# Substitutions in a minibinder against YbeY

The target is the endoribonuclease YbeY from Nitrospirota.

Target sequence: MKVYIENRQRSIKLNQQKKINLIKKALKFLGLKEAEVSILFVNDSRMKKLNNTYRGMDMVTDVLSFPQLGTKELKYISKKVTSKPSNFQSLYLSLGDIVINLQSAKRQAVEHGLSLDEEINRLIIHGLLHLLGYDHEKNSYQKKKMELKEKELFDALTFLCRRKAGTCHFFRV

Starting minibinder: MLSRAERRFDRAIEALIEAVRAGDAERYRRYRRRIRRALLYDDIPDAERRLERLARRGGYEAAPPSGSTGRLPSLRFRRRAR

The two are predicted to dock like this:
């Protein structure tokens, strides 16, 4: 597993090693030991430019994903779940690039009641699933499928509501 | 006149084509990643046309676009017929 991080913004501090570790855990959870992925951290200005160039939208967004997997690699991933044991060699997978706007993440963390770290983790998981062929924009079935997988990964890798003595409760409400 | 970013982009494509010619998968992945980073961080005018032109000069055809909007160039190649 290889995780490449490029950080081209300076307004928001980031523990890059912590994010490498998160992504490696996510890839291991998904059974993708022979894979590489690139993460790019940008600001509003760079994201707006990328969104305009590649999506035709002259506005900021929080995450863009640029997949590298083709039909053959996607079939390989799917086939591992349903195949009988065989002499298949491990396929090395170049997943693609995830571009994350840290300025948007900071604003969204406040809105979502999350730490910045947790919001960045959420966006990384979202982008990773896009690289794997999940698509929340095609139809309601695909949207639901992706949302369920996002929650599964997020809960397994981070514990949002378990900040107090291992349980959430409402004594403070 | 080419910018510094454009010269780096062109050299990365030439190196990618050499890796394809040599069958060097590790080098291919390295330069493909470098080219994708350049596409995301640098302003490369007519990047797809430059890719196609430089590939042809090296004896290769770039694979046709995948047809999907919002994707980076595939960076796949086939040897040109003689």
């Amino acid at each position: 597993m290889k995780v490449y991080i490029e950080n081209r913004q300076r307004s928001i501090k980031l523990n890059q090693q912590k994010k490498i570790n998160l992504i490696k855990k996510a890839l291991k959870f998904l059974g993708l030991k022979e894979a590489e992925v690139s993460i790019l951290f940008v600001n509003d200005s760079r994201m707006k430019k990328l969104n305009n160039t590649y999506r035709g939208m002259d506005m900021v967004t929080d995450v863009l994903s640029f997949p590298q997997l083709g039909t053959k690699e996607l079939k390989y991933i799917s086939k591992k779940v349903t195949s009988k044991p065989s002499n298949f060699q491990s396929l090395y997978l170049s997943l693609g690039d995830i571009v994350i706007n840290l300025q948007s993440a900071k604003r969204q963390a406040v809105e979502h009641g999350l730490s910045l770290d947790e919001e960045i983790n959420r966006l990384i998981i979202h982008g990773l699933l896009h690289l794997l062929g999940y698509d929340h924009e095609k139809n309601s079935y695909q949207k639901k499928k992706m949302e369920l997988k996002e929650k599964e990964l997020f809960d397994a890798l981070t514990f949002l509501c378990r900040r107090k003595a291992g349980t959430c409760h409402f004594f403070r409400v | 006149m080419l910018s510094r970013a454009e010269r780096r982009f062109d050299r990365a494509i030439e190196a990618l084509i050499e890796a394809v010619r040599a069958g060097d998968a590790e080098r291919y992945r390295r330069y493909r990643r470098r080219i994708r980073r350049a596409l995301l961080y640098d302003d490369i005018p007519d990047a797809e046309r430059r890719l196609e032109r430089l590939a042809r000069r090296g004896g290769y055809e770039a694979a046709p676009p995948s047809g999907s909007t919002g994707r980076l160039p595939s960076l796949r190649f086939r040897r040109r017929a003689r």

All structures and binding outcomes described here come from computation, not from measurement.

## 1. R32E + R36H

This mutant is predicted to bind worse than the template, meaning the best design so far, here the starting one. In the binder's second helix, R32 hydrogen-bonds to target S94, while R36 forms a salt bridge with target D97 and hydrogen bonds with Q68 and the F66 backbone. The replacements only touch target Q68. Losing the long, positive side chains probably explains the result, though their shares cannot be separated.

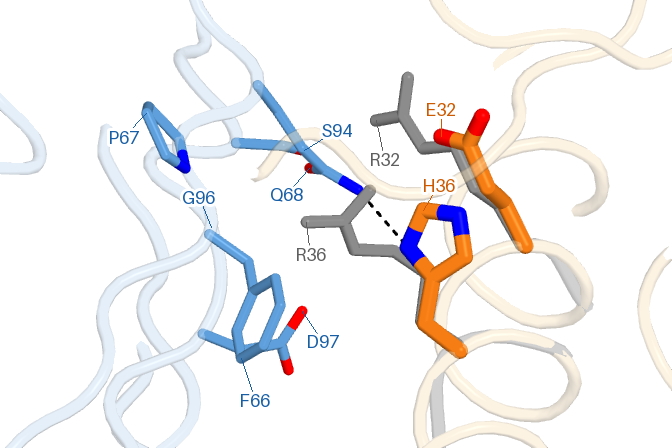
R36H and R32E near target F66, Q68, S94 and D97, with old side chains gray, new ones orange and target residues blue. Only one of the repeated predictions is pictured each time, with dashes for its possible hydrogen bonds; the discussion ignores those that don't recur across predictions.

## 2. Y41Q + G70V + R71M

The predicted effect is negative. At the end of the second helix, binder Q41 replaces tyrosine's hydrogen bond to the target E6 backbone with bonds to E6 and R8. In the binder's long loop, V70 rests against target R55 but loses glycine's backbone bond to Y54, and M71 loses arginine's bond to the target P67 backbone. The loop may be responsible, but no substitution is isolated.

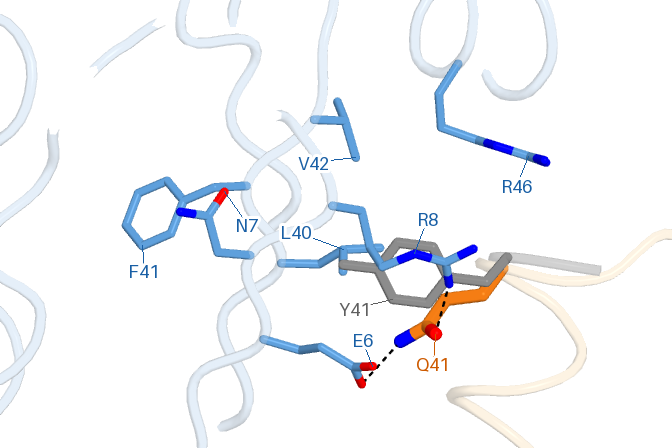
Y41Q beside target E6, R8, L40 and R46.

## 3. D42H

Predicted binding is essentially unchanged. Binder D42, just past the second helix, has no lasting contact with the target, and histidine only grazes target R8 and R46. Neighboring binder Y41 loses its hydrogen bonds to target E6 and R46. The starting design remains the template.

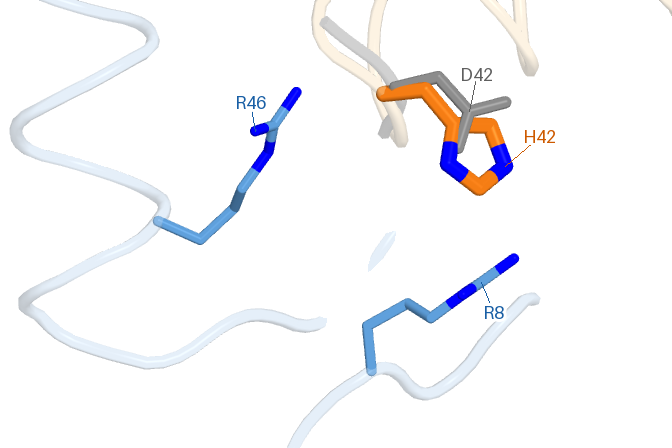
D42H near target R8 and R46.

## 4. Y41Q + D42H + L51I

Together these substitutions are predicted to improve binding, and the mutant becomes the template. Binder Q41 lies against target E6, R8 and L40 without tyrosine's hydrogen bonds, and H42 again brushes target R8 and R46. Position 51, in the binder's third helix, stays off the interface. The contacts do not explain the gain. D42H alone is neutral, so the benefit seems to need another substitution or the combination.

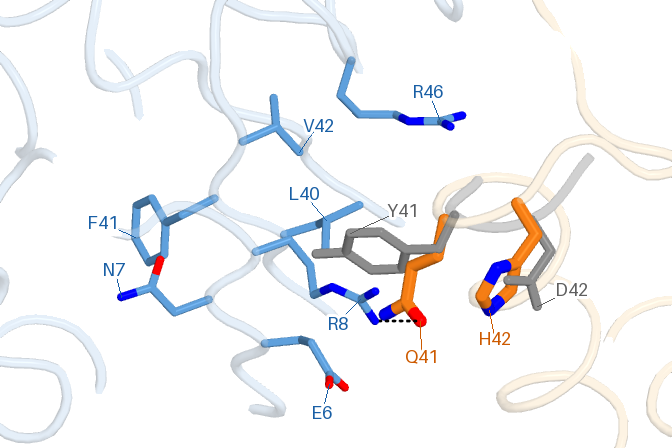
Y41Q and D42H with target E6, R8, L40 and R46.

## 5. R37L

R37L is expected to help and is carried forward. Binder R37, in the second helix, forms a salt bridge with E6 on a target strand. Leucine gives up the bridge but still touches E6, and binder R36 gains packing against target D97. An exposed ion pair competes with water and may be worth little, whereas leucine is less flexible and suits a helix, which could account for the gain.

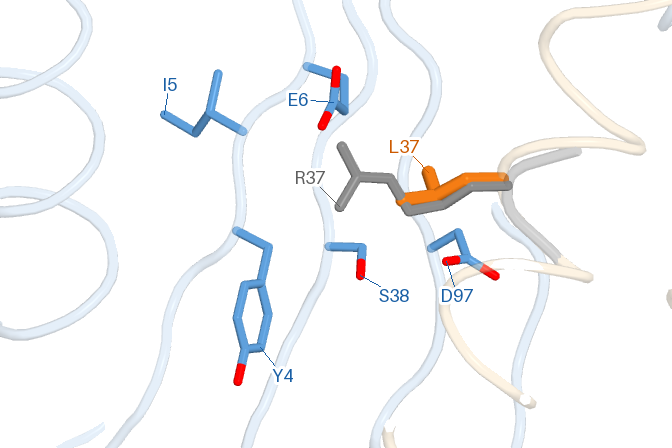
R37L near target Y4, E6, S38 and D97.

## 6. L39A + H42G

This pair is predicted to impair binding severely. Binder L39, in the second helix, lightly touches target R46, L50 and Y54, while alanine reaches only Y54. The backbone hydrogen bond that binder H42 now makes to target R46 disappears with glycine, and binder R36 loses its bond to target Q68. A smaller side chain and a more flexible backbone may together loosen this end of the helix.

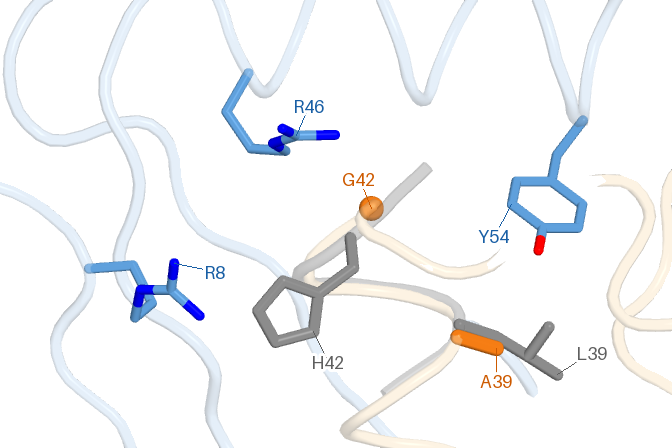
H42G and L39A with target R8, R46 and Y54.

## 7. Q41D

The score barely moves, so glutamine stays. In the template, binder Q41 hydrogen-bonds to target R8 and touches target L40. Aspartate makes a salt bridge with R8 but no longer reaches L40, and binder R36 loses its bond to target Q68. New packing appears near target F88 and Q89. These gains and losses may cancel.

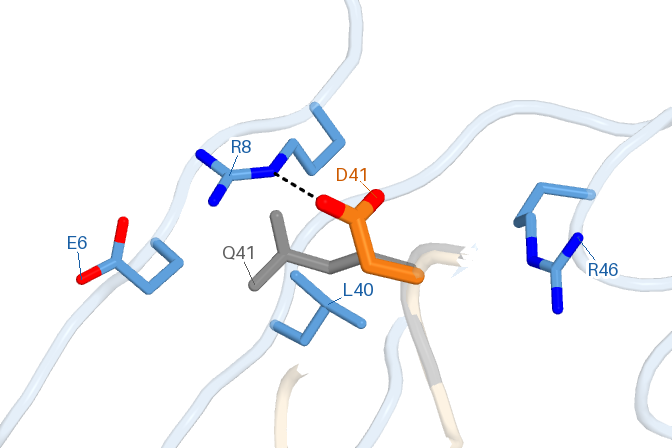
Q41D beside target E6, R8, L40 and R46.

## 8. A63I + S68R

The mutant is superior by the score and becomes the template. Both positions lie in binder loops, and neither previously holds the target. I63 still does not, but R68 stretches along target P67 and L74 and hydrogen-bonds to the backbones of L69 and H130. Binder T69 also settles against target P67 and Q68, although binder L40 loses contact with target L50 and V99. Arginine's reach and hydrogen-bond donors make it the likelier contributor, but it is not tested alone.

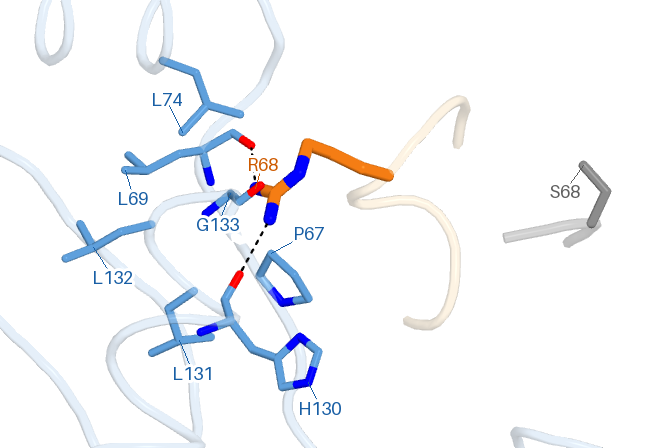
S68R, with the old binder laid onto the new pose, near target P67, L69, L74 and H130.

## 9. G70N

The predicted effect is neutral, and the template stands. By now binder loop position 70 has no persistent target contact, with either glycine or asparagine. Binder R68 adds a hydrogen bond to the target L131 backbone, while binder R36 and L37 lose some packing.

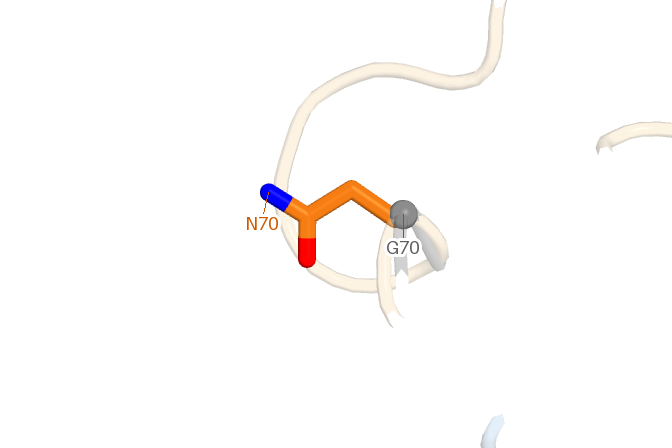
G70N, with no target residue close enough to draw.

## 10. R33K + R68K + R71E

These substitutions are expected to hurt. In the second helix, binder R33 lies against target Y4 and pairs with E36, whereas lysine turns to target S38 and D97. In the binder loop, K68 keeps none of arginine's contacts, T69 loses its packing, and E71 leaves target F66 and only skims Y54. Positive charge alone evidently does not preserve the contacts at 68, though any of the substitutions could contribute to the decline.

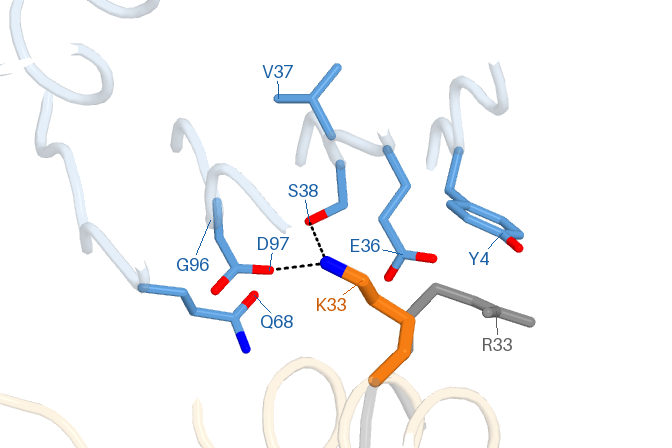
R33K among target Y4, E36, S38 and D97.

## 11. R33K + L40F + D43Q

The mutant is predicted to bind far worse. Binder L40, in the second helix, sits against target F66 and D97. Phenylalanine also reaches target L40, L50 and V99, but the pose shifts, and the binder's hydrogen bonds to target S94 and the F66 backbone disappear. In the adjoining loop, binder Q43 loses aspartate's salt bridges with target R46 and K49, while binder K33 scarcely reaches target Y4. Excess bulk and lost charge pairing are both plausible causes. More contact at one position need not mean a better interface.

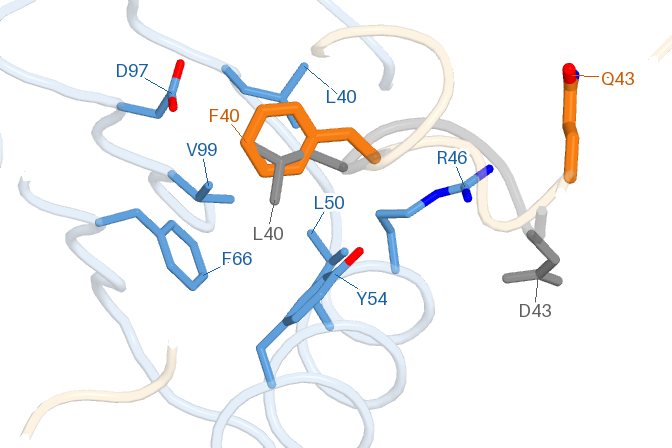
L40F and D43Q with target L40, R46, L50, F66, D97 and V99.

## 12. E18A

Predicted binding stays level, and the substitution is not kept. Position 18 lies in the binder's first helix, where neither glutamate nor alanine engages the target, so its charge appears dispensable.

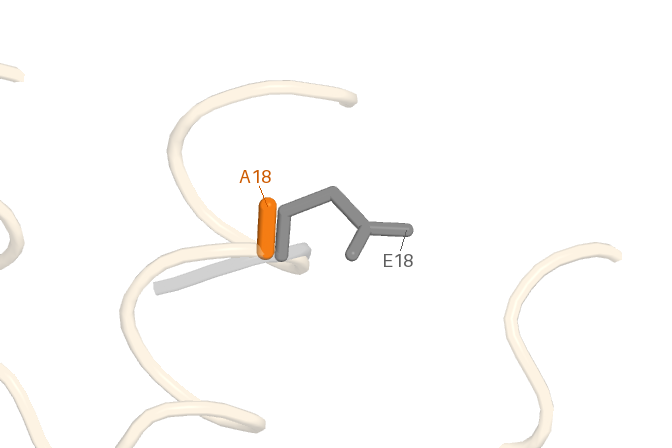
E18A, with no target residue near enough to show.

## 13. A62P

A62P is expected neither to help nor to hurt, and alanine stays. Position 62 is in a binder strand off the interface. Proline restricts the backbone and removes an amide hydrogen, apparently at no cost here.

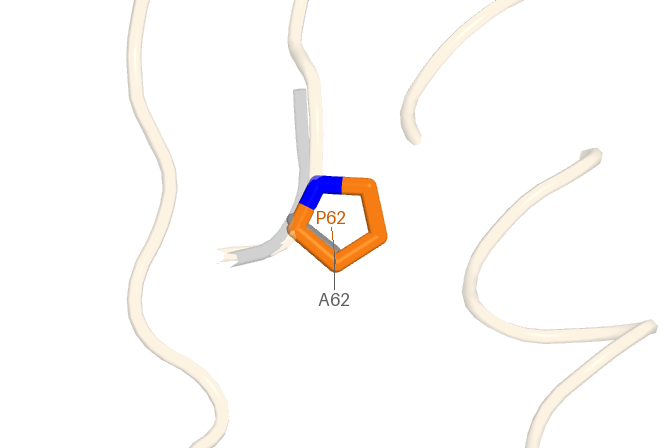
A62P, with no target residue within drawing range.

## 14. G58A

The mutant is on a par with the template by the score and does not replace it. Alanine generally suits a helix better than glycine, but position 58, in the binder's third helix, makes no target contact with either.

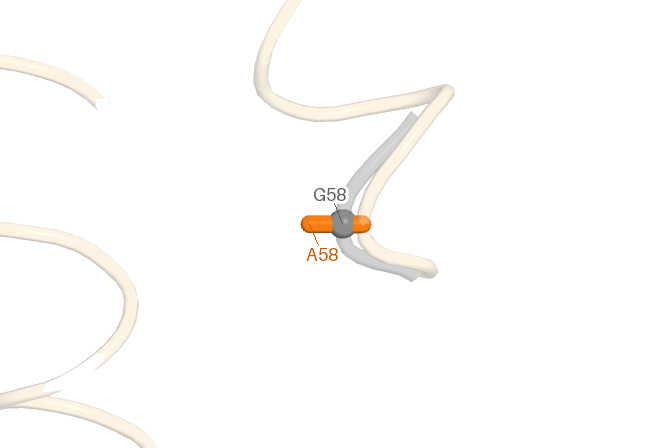
G58A, without any target residue close enough to appear.

## 15. I17V + E18A

The predicted effect is negligible, and neither substitution is kept. Both side chains in the binder's first helix become smaller, and neither engages the target before or after. The result agrees with E18A alone.

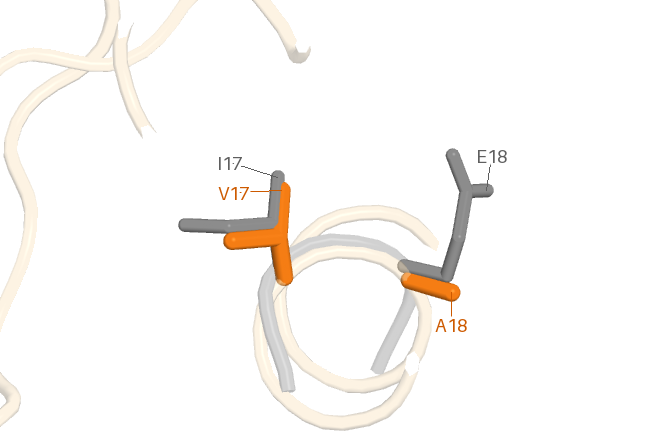
I17V and E18A, with no target residue near enough to draw.

## 16. Q41Y + H42D + R68S

Restoring these starting residues is predicted to impair binding. Binder Y41 touches target R8 and R46 but loses glutamine's hydrogen bond to R8. Binder D42 loses the backbone bond to target R46, and S68 makes none of arginine's contacts around target P67 and H130. The pose also shifts. This supports the template's residues as a group without ranking them.

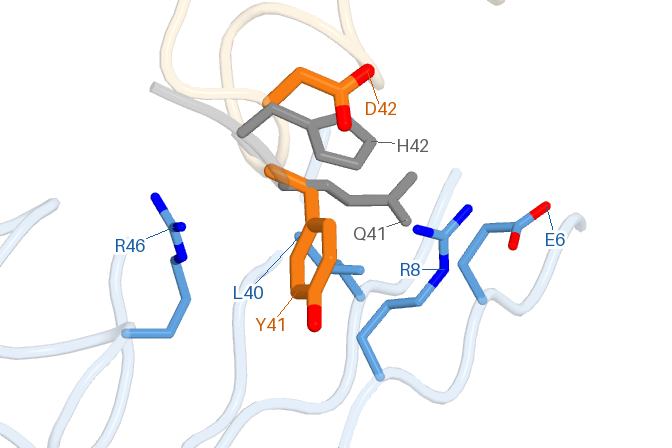
Q41Y and H42D beside target E6, R8, L40 and R46.

## 17. R8E

This charge reversal leaves predicted binding about the same and is not adopted. Binder R8 is in the first helix and, like the glutamate replacing it, has no stable contact with the target.

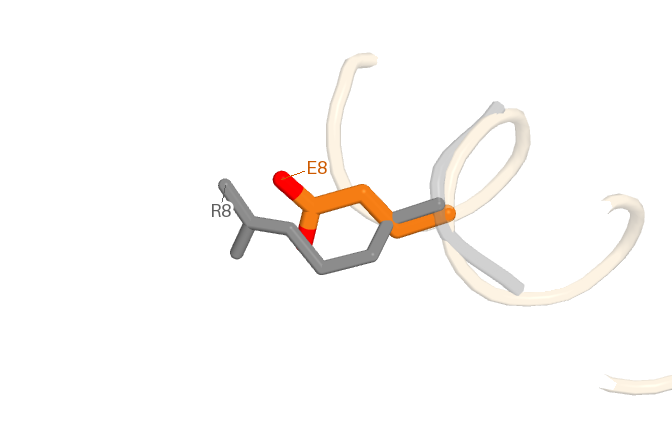
Binder R8E, with no target residue close enough to show.

## 18. R8E + G70N

The pair is predicted to bind about as well as the template, as each substitution does alone. Neither binder position contacts the target. Binder R68 again gains a hydrogen bond to the target L131 backbone, while binder H42 loses its backbone bond to target R46.

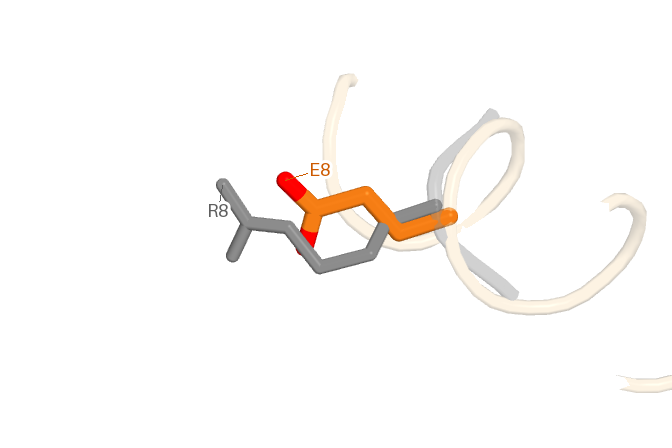
Binder R8E in the double mutant, with no target residue in drawing range.

## The final design and what YbeY favors

The best design is mutant 8, which carries R37L + Y41Q + D42H + L51I + A63I + S68R. It is predicted to bind far better than the start, and its interface is modelled with confidence.

Final sequence: MLSRAERRFDRAIEALIEAVRAGDAERYRRYRRRIRLALLQHDIPDAERRIERLARRGGYEAIPPSGRTGRLPSLRFRRRAR

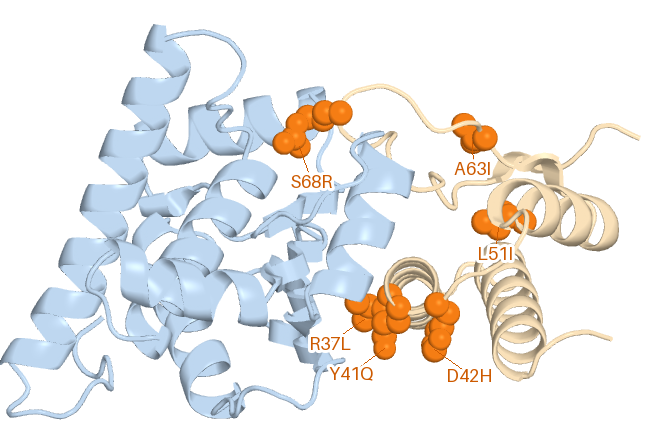
The whole final complex, with the target pale blue, the binder pale orange and side chains that differ from the start as orange spheres.

The predictions favor a second helix with arginines along its face: binder R29 against target Y92, R32 at S94, R33 at Y4 and E36, and R36 at F66, Q68 and D97. Binder position 37 is the exception, where leucine beats arginine beside target E6. This is the only gain traced to a single substitution.

Around the helix end, they favor leucines at binder 39 and 40, the latter against target F66, and glutamine or aspartate at 41, facing target R8. Binder H42 bonds through its backbone to target R46, and D43 supplies negative charge for target R46 and K49. In the long loop, the favored design has R68 reaching the target backbone at L69 and H130, T69 along target P67 to L69, R71 against target F66, and L72 against target Y54 and F66.

The changes to avoid all come from combined mutants, so individual blame is uncertain: replacing binder arginines 32, 33, 36, 68 or 71, shrinking 39 together with glycine at 42, and enlarging 40 while neutralizing 43. The substitutions tried at binder 8, 17, 18, 58 and 62, all off the interface, make little predicted difference.